Biochemist: The target is Tegumental protein, with this sequence: MSRSEVEVLKSDMPTEMKNFIIDQVDDTLREYNADSSRPIKLESLVTQLGRTLKQRYEGVWQVVILTGSYSAFSAYTPERLFHFKFGRFVVLVWQSSTY

The starting nanobody is: EVQLVESGGGLVQPGGSLRLSCAASDYTDDISAMGWYRQAPGKGREFVAAIRSSGSTKYADSVKGRFTISRDNSKNTVYLQMNSLRAEDTAVYYCAARLYSRLSYLYWGQGTQVTVSS

Predicted structure:
Amino acid sequence: MSRSEVEVLKSDMPTEMKNFIIDQVDDTLREYNADSSRPIKLESLVTQLGRTLKQRYEGVWQVVILTGSYSAFSAYTPERLFHFKFGRFVVLVWQSSTY
Amino acid sequence: EVQLVESGGGLVQPGGSLRLSCAASDYTDDISAMGWYRQAPGKGREFVAAIRSSGSTKYADSVKGRFTISRDNSKNTVYLQMNSLRAEDTAVYYCAARLYSRLSYLYWGQGTQVTVSS
């Protein structure tokens, strides 16, 4: 059974901002880490997190939540990238680079 | 290890109000959330209210509109303002805290008694 703990994969982000993202994820995903047989609609969570980040912080945000293996590259705004595991979930959050 | 100290419990008449306080100390990591649970005699411990470090709040349906959780921005102290109290609110109220370093664990206070009776 997966424990609801954060394992940082890649981080370039202020602590307050990381904690805000962790709060959103913990509010939603904790119960699903406790019971992996429980169905979940990740689409609504990724949409809500993206909207919440736009409302609280400026810019264009990208959000990916997955289970399993992955490879990813993100062109991101400095200090605006946070990739982590939350139990069995992988959460990738970044603000798109702008030119 | 984080220590939680509650205060403000007591005896009150139905329709009355109480304000509970909980102060957190002896912690080395940021607190993710603080809140209140309660346990009536012969029953399990049930969620009442919580506040995140972000200011986001949650309430049990049975207390919405009557209880308000808040916090002191400069200290890790949370308050539970309990209005329109009813006999069924009688319980031991426990402060709880969650740290970002250990999100799977809740730290508990010793509890404070709230009694609502005529």

Structural biologist: Every structure here is computed, and every binding outcome is inferred from those models rather than measured.

Biochemist: Numbering each chain sequentially, what does Y100S+R102K do in the binder's CDR3 loop?

Structural biologist: Predicted binding is much weaker. Binder Tyr100 rests against target Asn19, Ile22 and Asp23 and hydrogen-bonds to Asp23, while binder Arg102 only grazes target Glu5. The variant has no reliable placement. Losing the aromatic ring is the likelier cause, though the replacements are not separated.

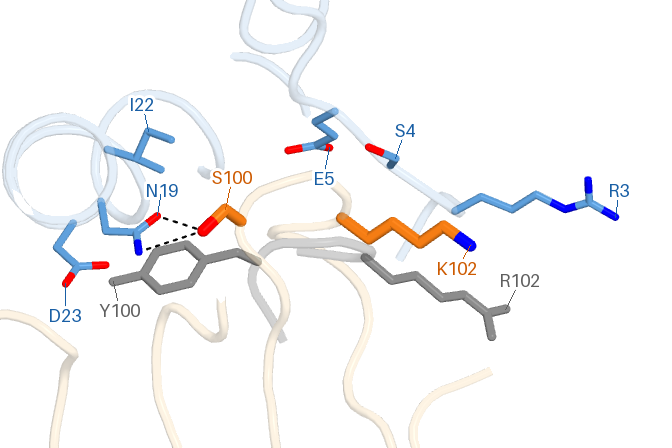
Y100S+R102K, with old side chains gray, new ones orange, and target Arg3, Ser4, Glu5, Asn19, Ile22 and Asp23 blue. Dashes in these pictures mark polar contacts in a single prediction; the discussion ignores those that don't recur across predictions.

Biochemist: What about Y100G+L103A, again on the starting sequence?

Structural biologist: This also gives much weaker predicted binding. Glycine removes the binder's Tyr100 side chain, and alanine shortens its Leu103, which makes backbone hydrogen bonds with target Glu5 and Arg30. No dependable complex emerges, and either loss could be responsible.

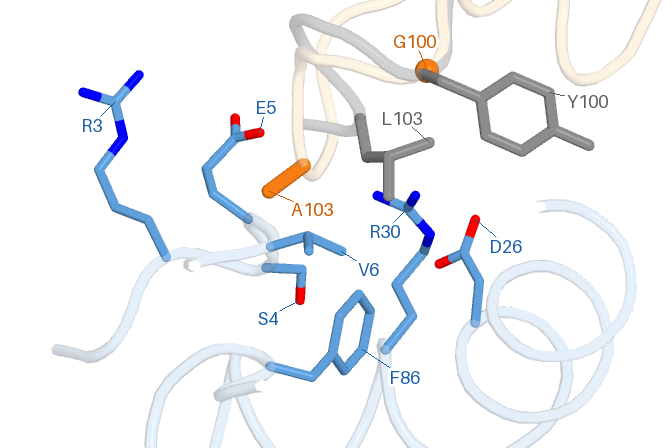
Y100G+L103A laid onto the earlier pose, near target Glu5, Val6, Asp26, Arg30 and Phe86.

Biochemist: How does S53T in CDR2 fare?

Structural biologist: Predicted binding is stronger, so this becomes the parent sequence for the next trial. Binder Ser53 only brushes target Asp23, and Thr53 has no persistent target contact. Its branched side chain might steady the loop, but the contacts do not explain the gain.

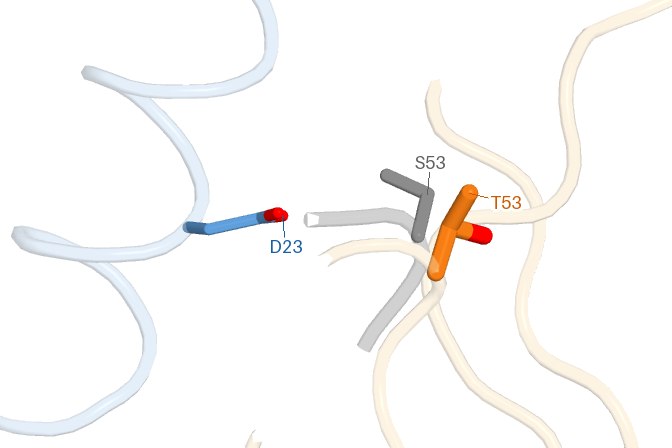
S53T beside target Asp23.

Biochemist: And R52G+S54A, on either side of that threonine?

Structural biologist: Predicted binding becomes much weaker. Binder Arg52 forms salt bridges with Asp23, Asp26 and Asp27, an acidic patch on a target helix, whereas binder Ser54 hardly reaches Asp23. The variant cannot be placed with confidence. I suspect the lost positive charge, although both positions change.

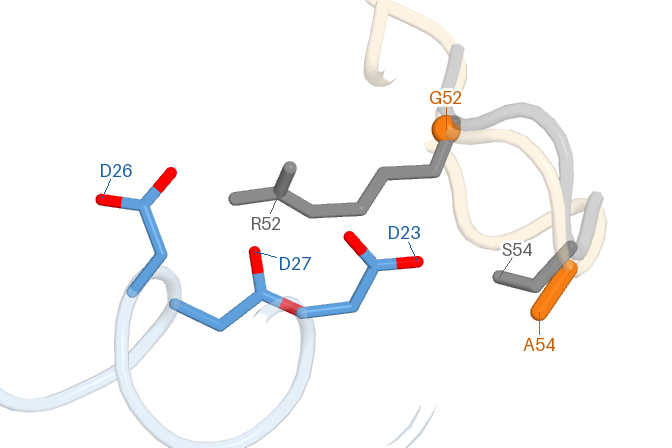
R52G+S54A laid onto the earlier pose, with target Asp23, Asp26 and Asp27.

Biochemist: What happens with R52T alone?

Structural biologist: Again, predicted binding is much weaker, with no convincing arrangement of the complex. This trial isolates binder Arg52. Threonine is short and neutral, so it presumably cannot stand in for a long side chain whose charged tip spans neighbouring aspartates on the target.

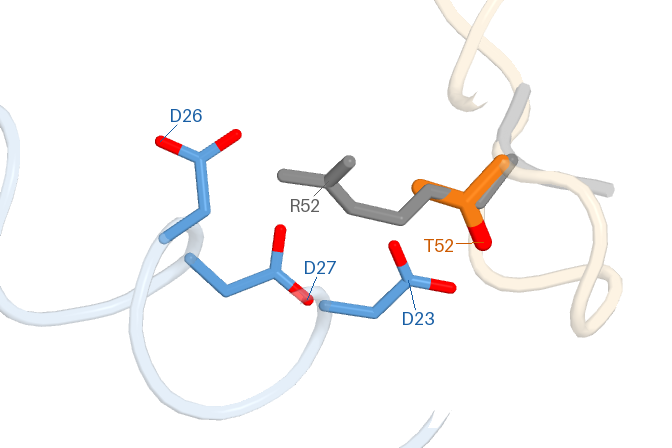
R52T laid onto the earlier pose, with target Asp23, Asp26 and Asp27.

Biochemist: What comes of S54Y+R102K?

Structural biologist: The pair makes predicted binding stronger, and both replacements enter the parent sequence. Where serine offered little, binder Tyr54 lies against target Glu16, Asn19, Phe20 and Asp23, with a backbone hydrogen bond to Asp23. Binder Lys102 skims target Glu5 just as arginine did. A broad ring covering more helical surface is a plausible explanation, but this trial does not isolate it.

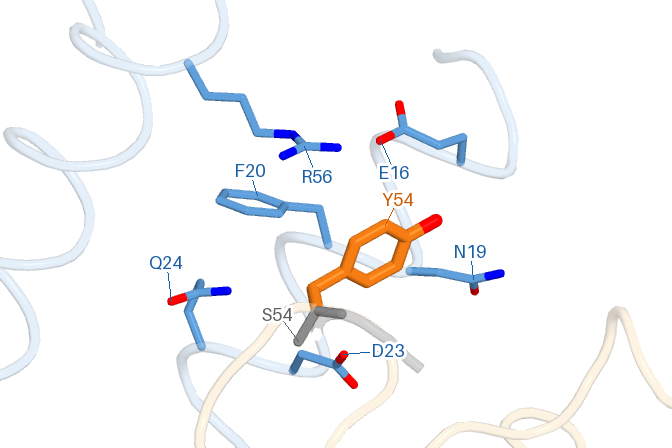
S54Y among target Glu16, Asn19, Phe20, Asp23, Gln24 and Arg56.

Biochemist: Further along CDR2, what does S56G do?

Structural biologist: Predicted binding is weaker, so serine stays. Neither Ser56 nor Gly56 in the binder holds a steady contact with the target, which leaves the result unexplained by the interface. Glycine does allow more backbone conformations, so the effect may depend on the surrounding loop.

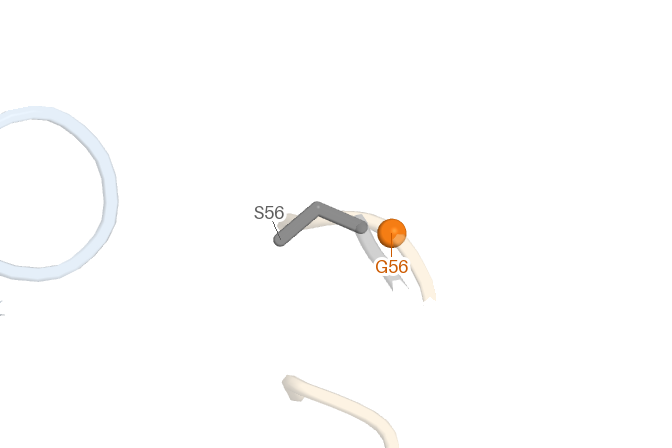
S56G, with no target residue close enough to draw.

Biochemist: How about L103A by itself?

Structural biologist: It leaves predicted binding much weaker. In the parent sequence, binder Leu103 sits against target Phe86 and makes backbone hydrogen bonds with target Glu5 and Arg30. With alanine, the binder's position is uncertain. Alanine has the same backbone groups, so I infer that leucine's hydrophobic bulk helps seat the loop where those bonds can form.

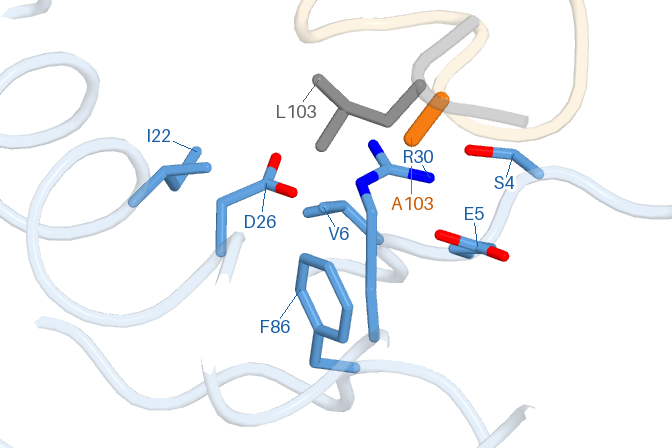
L103A with target residues including Glu5, Val6, Arg30 and Phe86.

Biochemist: What is the result of Y54R?

Structural biologist: Much weaker predicted binding. Binder Tyr54 covers target Glu16, Asn19, Phe20 and Asp23, and the arginine variant finds no trustworthy docking position. A positive charge could in principle suit the acids there, but the aromatic ring appears to fit this partly nonpolar surface better.

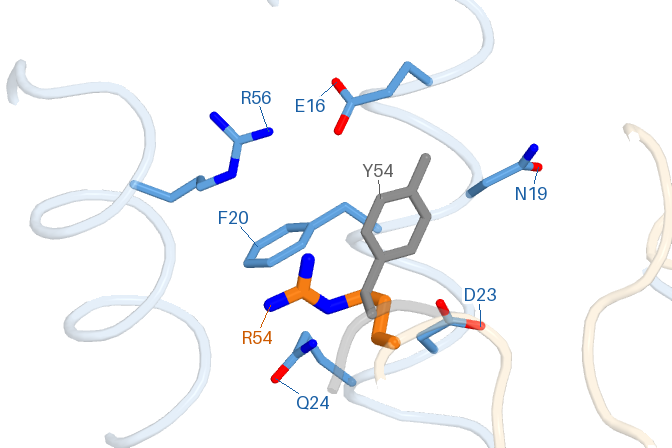
Y54R among target Glu16, Asn19, Phe20, Asp23, Gln24 and Arg56.

Biochemist: And Y100R+K102R in CDR3?

Structural biologist: Predicted binding is much weaker, and the binder docks differently. Its Tyr100 contacts with target Asn19, Ile22 and Asp23 give way to Arg100 salt bridges with target Asp26 and Asp27, right against the like-charged target Arg30. Binder Arg102 has no lasting contact. New salt bridges need not make a better interface, perhaps because here they come with repulsion and lost ring packing.

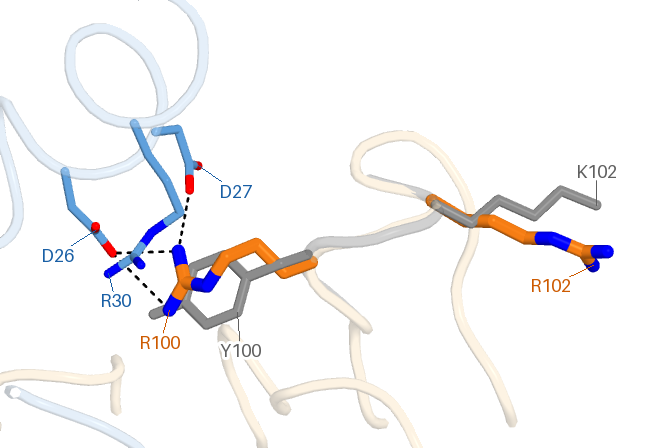
Y100R+K102R, with the old binder laid onto the new pose near target Asp26, Asp27 and Arg30.

Biochemist: What does M34I do in CDR1?

Structural biologist: Predicted binding is essentially unchanged, and the parent sequence keeps methionine. Neither residue at binder position 34 engages the target consistently, so this exchange of hydrophobic side chains seems tolerated.

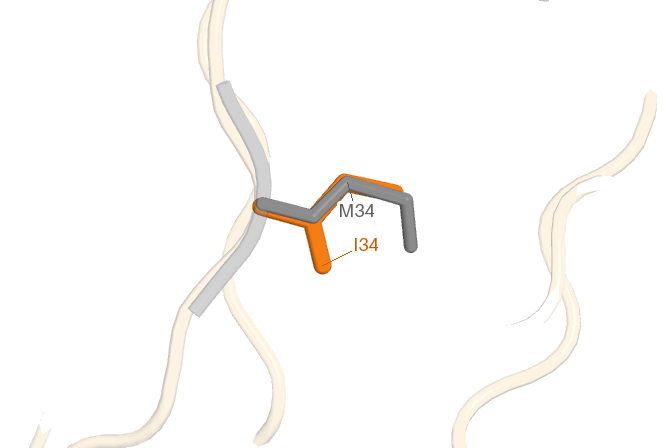
M34I, with no target residue near enough to show.

Biochemist: How does Y105K in CDR3 turn out?

Structural biologist: Predicted binding is stronger, and the replacement is carried forward. Neither Tyr105 nor Lys105 of the binder has a stable target contact, but nearby Leu103 gains packing against Val6 on a target strand. The benefit may be indirect, through a change in how the loop settles.

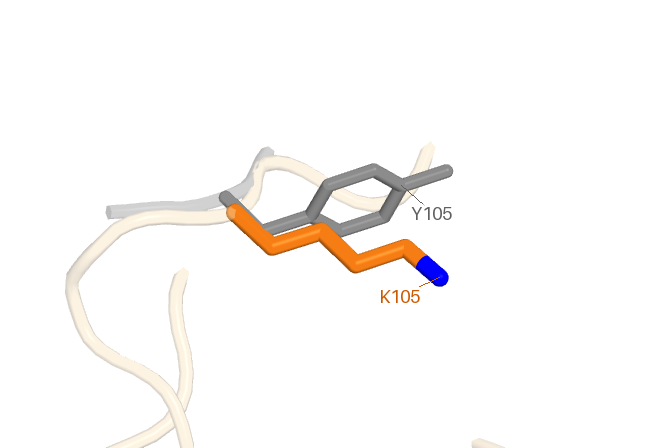
Y105K, with no target residue within drawing range.

Biochemist: With that parent sequence, what does Y54R give?

Structural biologist: Predicted binding is weaker. Here binder Tyr54 contacts target Asn19, Phe20, Asp23 and Arg56, with backbone hydrogen bonds to Asp23 and Gln24. Binder Arg54 still touches Phe20 and forms a salt bridge with target Glu16, but loses those hydrogen bonds and approaches the positive target Arg56. Binder Arg52 also gains a salt bridge to target Asp23 and moves clear of target Arg30. Those gains apparently do not repay the loss of tyrosine, which stays.

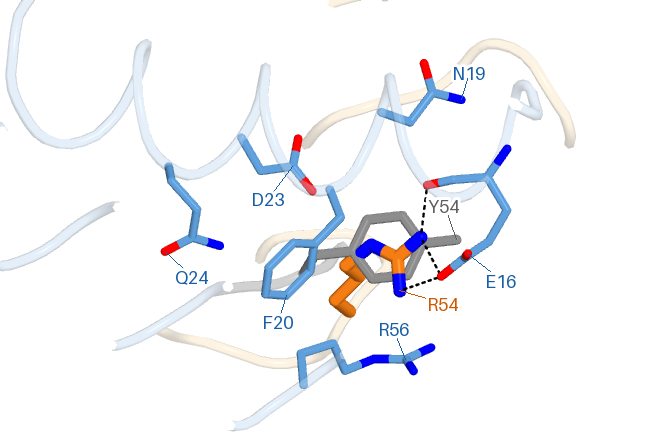
Y54R beside target Glu16, Asn19, Phe20, Asp23, Gln24 and Arg56.

Biochemist: What about S56D+K58L in CDR2?

Structural biologist: Together they make predicted binding much weaker. In the current parent sequence, binder Ser56 hydrogen-bonds to target Asp27 and binder Lys58 forms a salt bridge with it. Neither new residue keeps a target contact, and binder Leu103 loses its packing with target Val6. Adding an acid while removing a base probably suits this acidic helix poorly, though I cannot divide the effect between them.

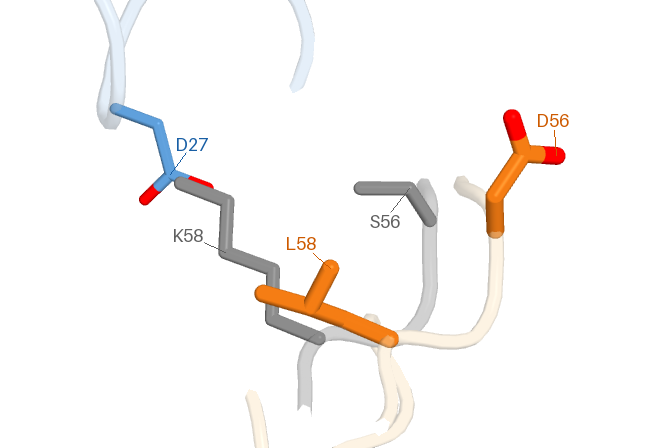
S56D+K58L beside target Asp27.

Biochemist: What happens when K102R is made alone?

Structural biologist: Predicted binding stays about the same, so lysine remains. Binder Lys102 lies near the like-charged target Arg3, while Arg102 just brushes target Glu5. The contact between binder Leu103 and target Val6 disappears without an evident cost, which cautions against using it to explain the Y105K result.

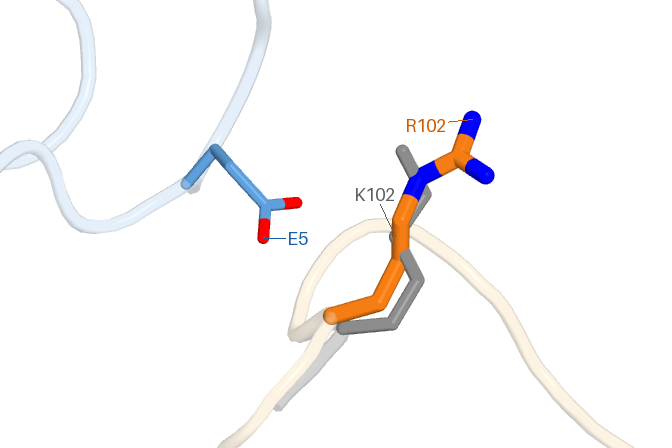
K102R beside target Glu5.

Biochemist: And L103K+S104L?

Structural biologist: Predicted binding is much weaker. Binder Leu103 normally nestles against target Val6 and Phe86, and binder Ser104 hydrogen-bonds to target Glu5. The variant has no well-defined binding position. Lysine brings charge to a hydrophobic site, and leucine at 104 removes a hydroxyl, so either replacement or both could be responsible.

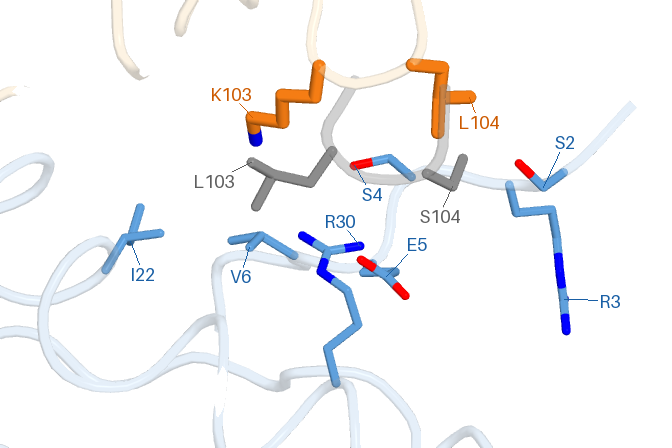
L103K+S104L with target residues including Arg3, Ser4, Glu5, Val6, Ile22 and Arg30.

Biochemist: What does K102P do?

Structural biologist: It gives much weaker predicted binding. Binder Pro102 lightly touches target Glu5, and the charge near target Arg3 is gone, so the contacts do not account for the drop. Since lysine and arginine both serve here, proline's constrained backbone may distort the loop leading into binder Leu103, or the positive charge may matter.

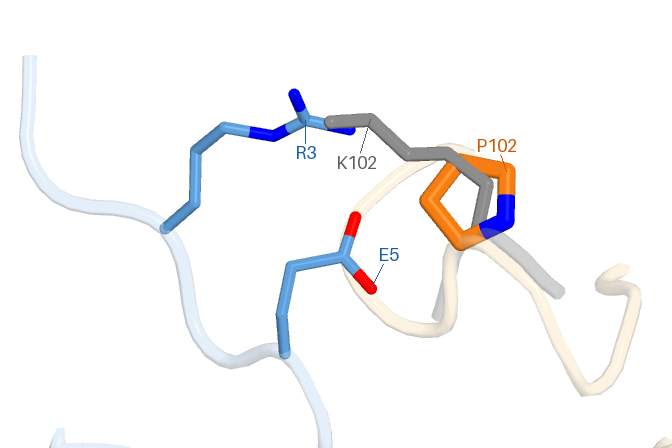
K102P beside target Arg3 and Glu5.

Biochemist: How does M34I+S56G fare?

Structural biologist: Predicted binding is stronger, and both replacements are kept. Neither new residue contacts the target steadily, and binder Ser56's hydrogen bond to target Asp27 is lost. Elsewhere, binder Ser32 gains a hydrogen bond to target Asp23, while binder Arg52 trades packing against Asp27 for packing and a salt bridge with Asp23. Before Y105K, M34I alone made no clear difference and S56G alone weakened predicted binding. The gain may therefore reflect a loop adjustment that depends on their combination or on the newer parent sequence.

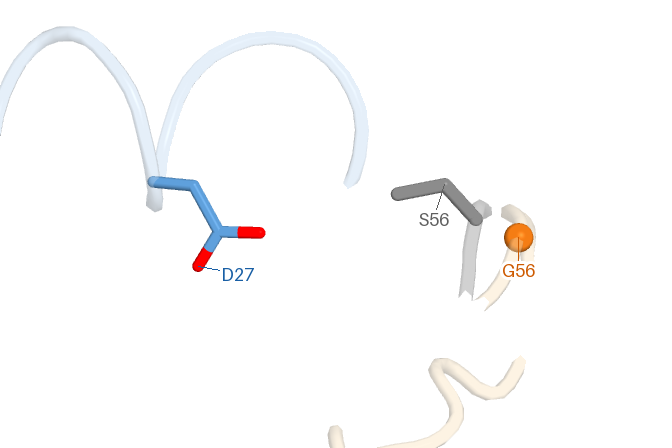
S56G beside target Asp27.

Biochemist: Which design is best overall?

Structural biologist: That one, carrying M34I+S53T+S54Y+S56G+R102K+Y105K. Its predicted binding is much stronger than the starting nanobody's, and its interface is modelled with confidence. The sequence is: EVQLVESGGGLVQPGGSLRLSCAASDYTDDISAIGWYRQAPGKGREFVAAIRTYGGTKYADSVKGRFTISRDNSKNTVYLQMNSLRAEDTAVYYCAARLYSKLSKLYWGQGTQVTVSS

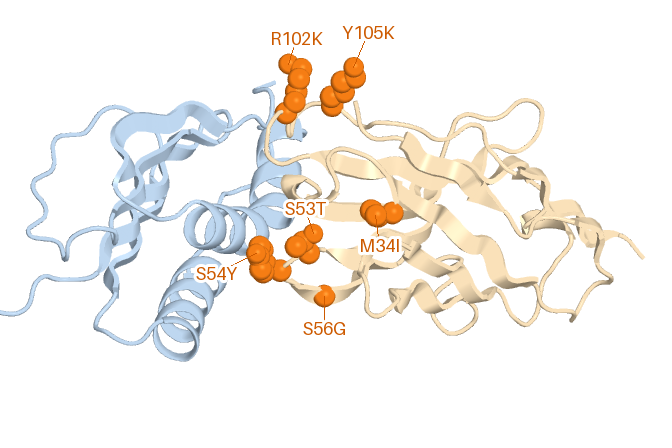
The whole final complex, with the target pale blue, the binder pale orange and side chains that differ from the start as orange spheres.

Biochemist: What does this target want from a binder?

Structural biologist: The predictions favor a positive charge flanked by aromatic rings along the target's acidic helix. Binder Arg52 pairs with target Asp23, Asp26 and Asp27, and binder Lys58 adds a salt bridge to target Glu31 in the final model. Binder Tyr54 covers target Asn19, Phe20 and Asp23, while binder Tyr100 covers target Asn19, Ile22 and Asp23, although its importance is inferred only from paired replacements.

Beside the helix, they favor hydrophobic leucine at binder position 103, against target Val6 and Phe86. A small polar residue appears to suit binder position 104, where serine hydrogen-bonds to target Glu5 and pairs backbone to backbone with target Ser4. Binder position 102 accepts lysine or arginine, and positions without direct contacts, such as 53 and 105, can still improve predicted binding.

The models disfavor shortening binder Arg52 or Leu103, exchanging the interface tyrosines for arginine, making CDR2 more negative near target Asp27, and putting proline at binder position 102.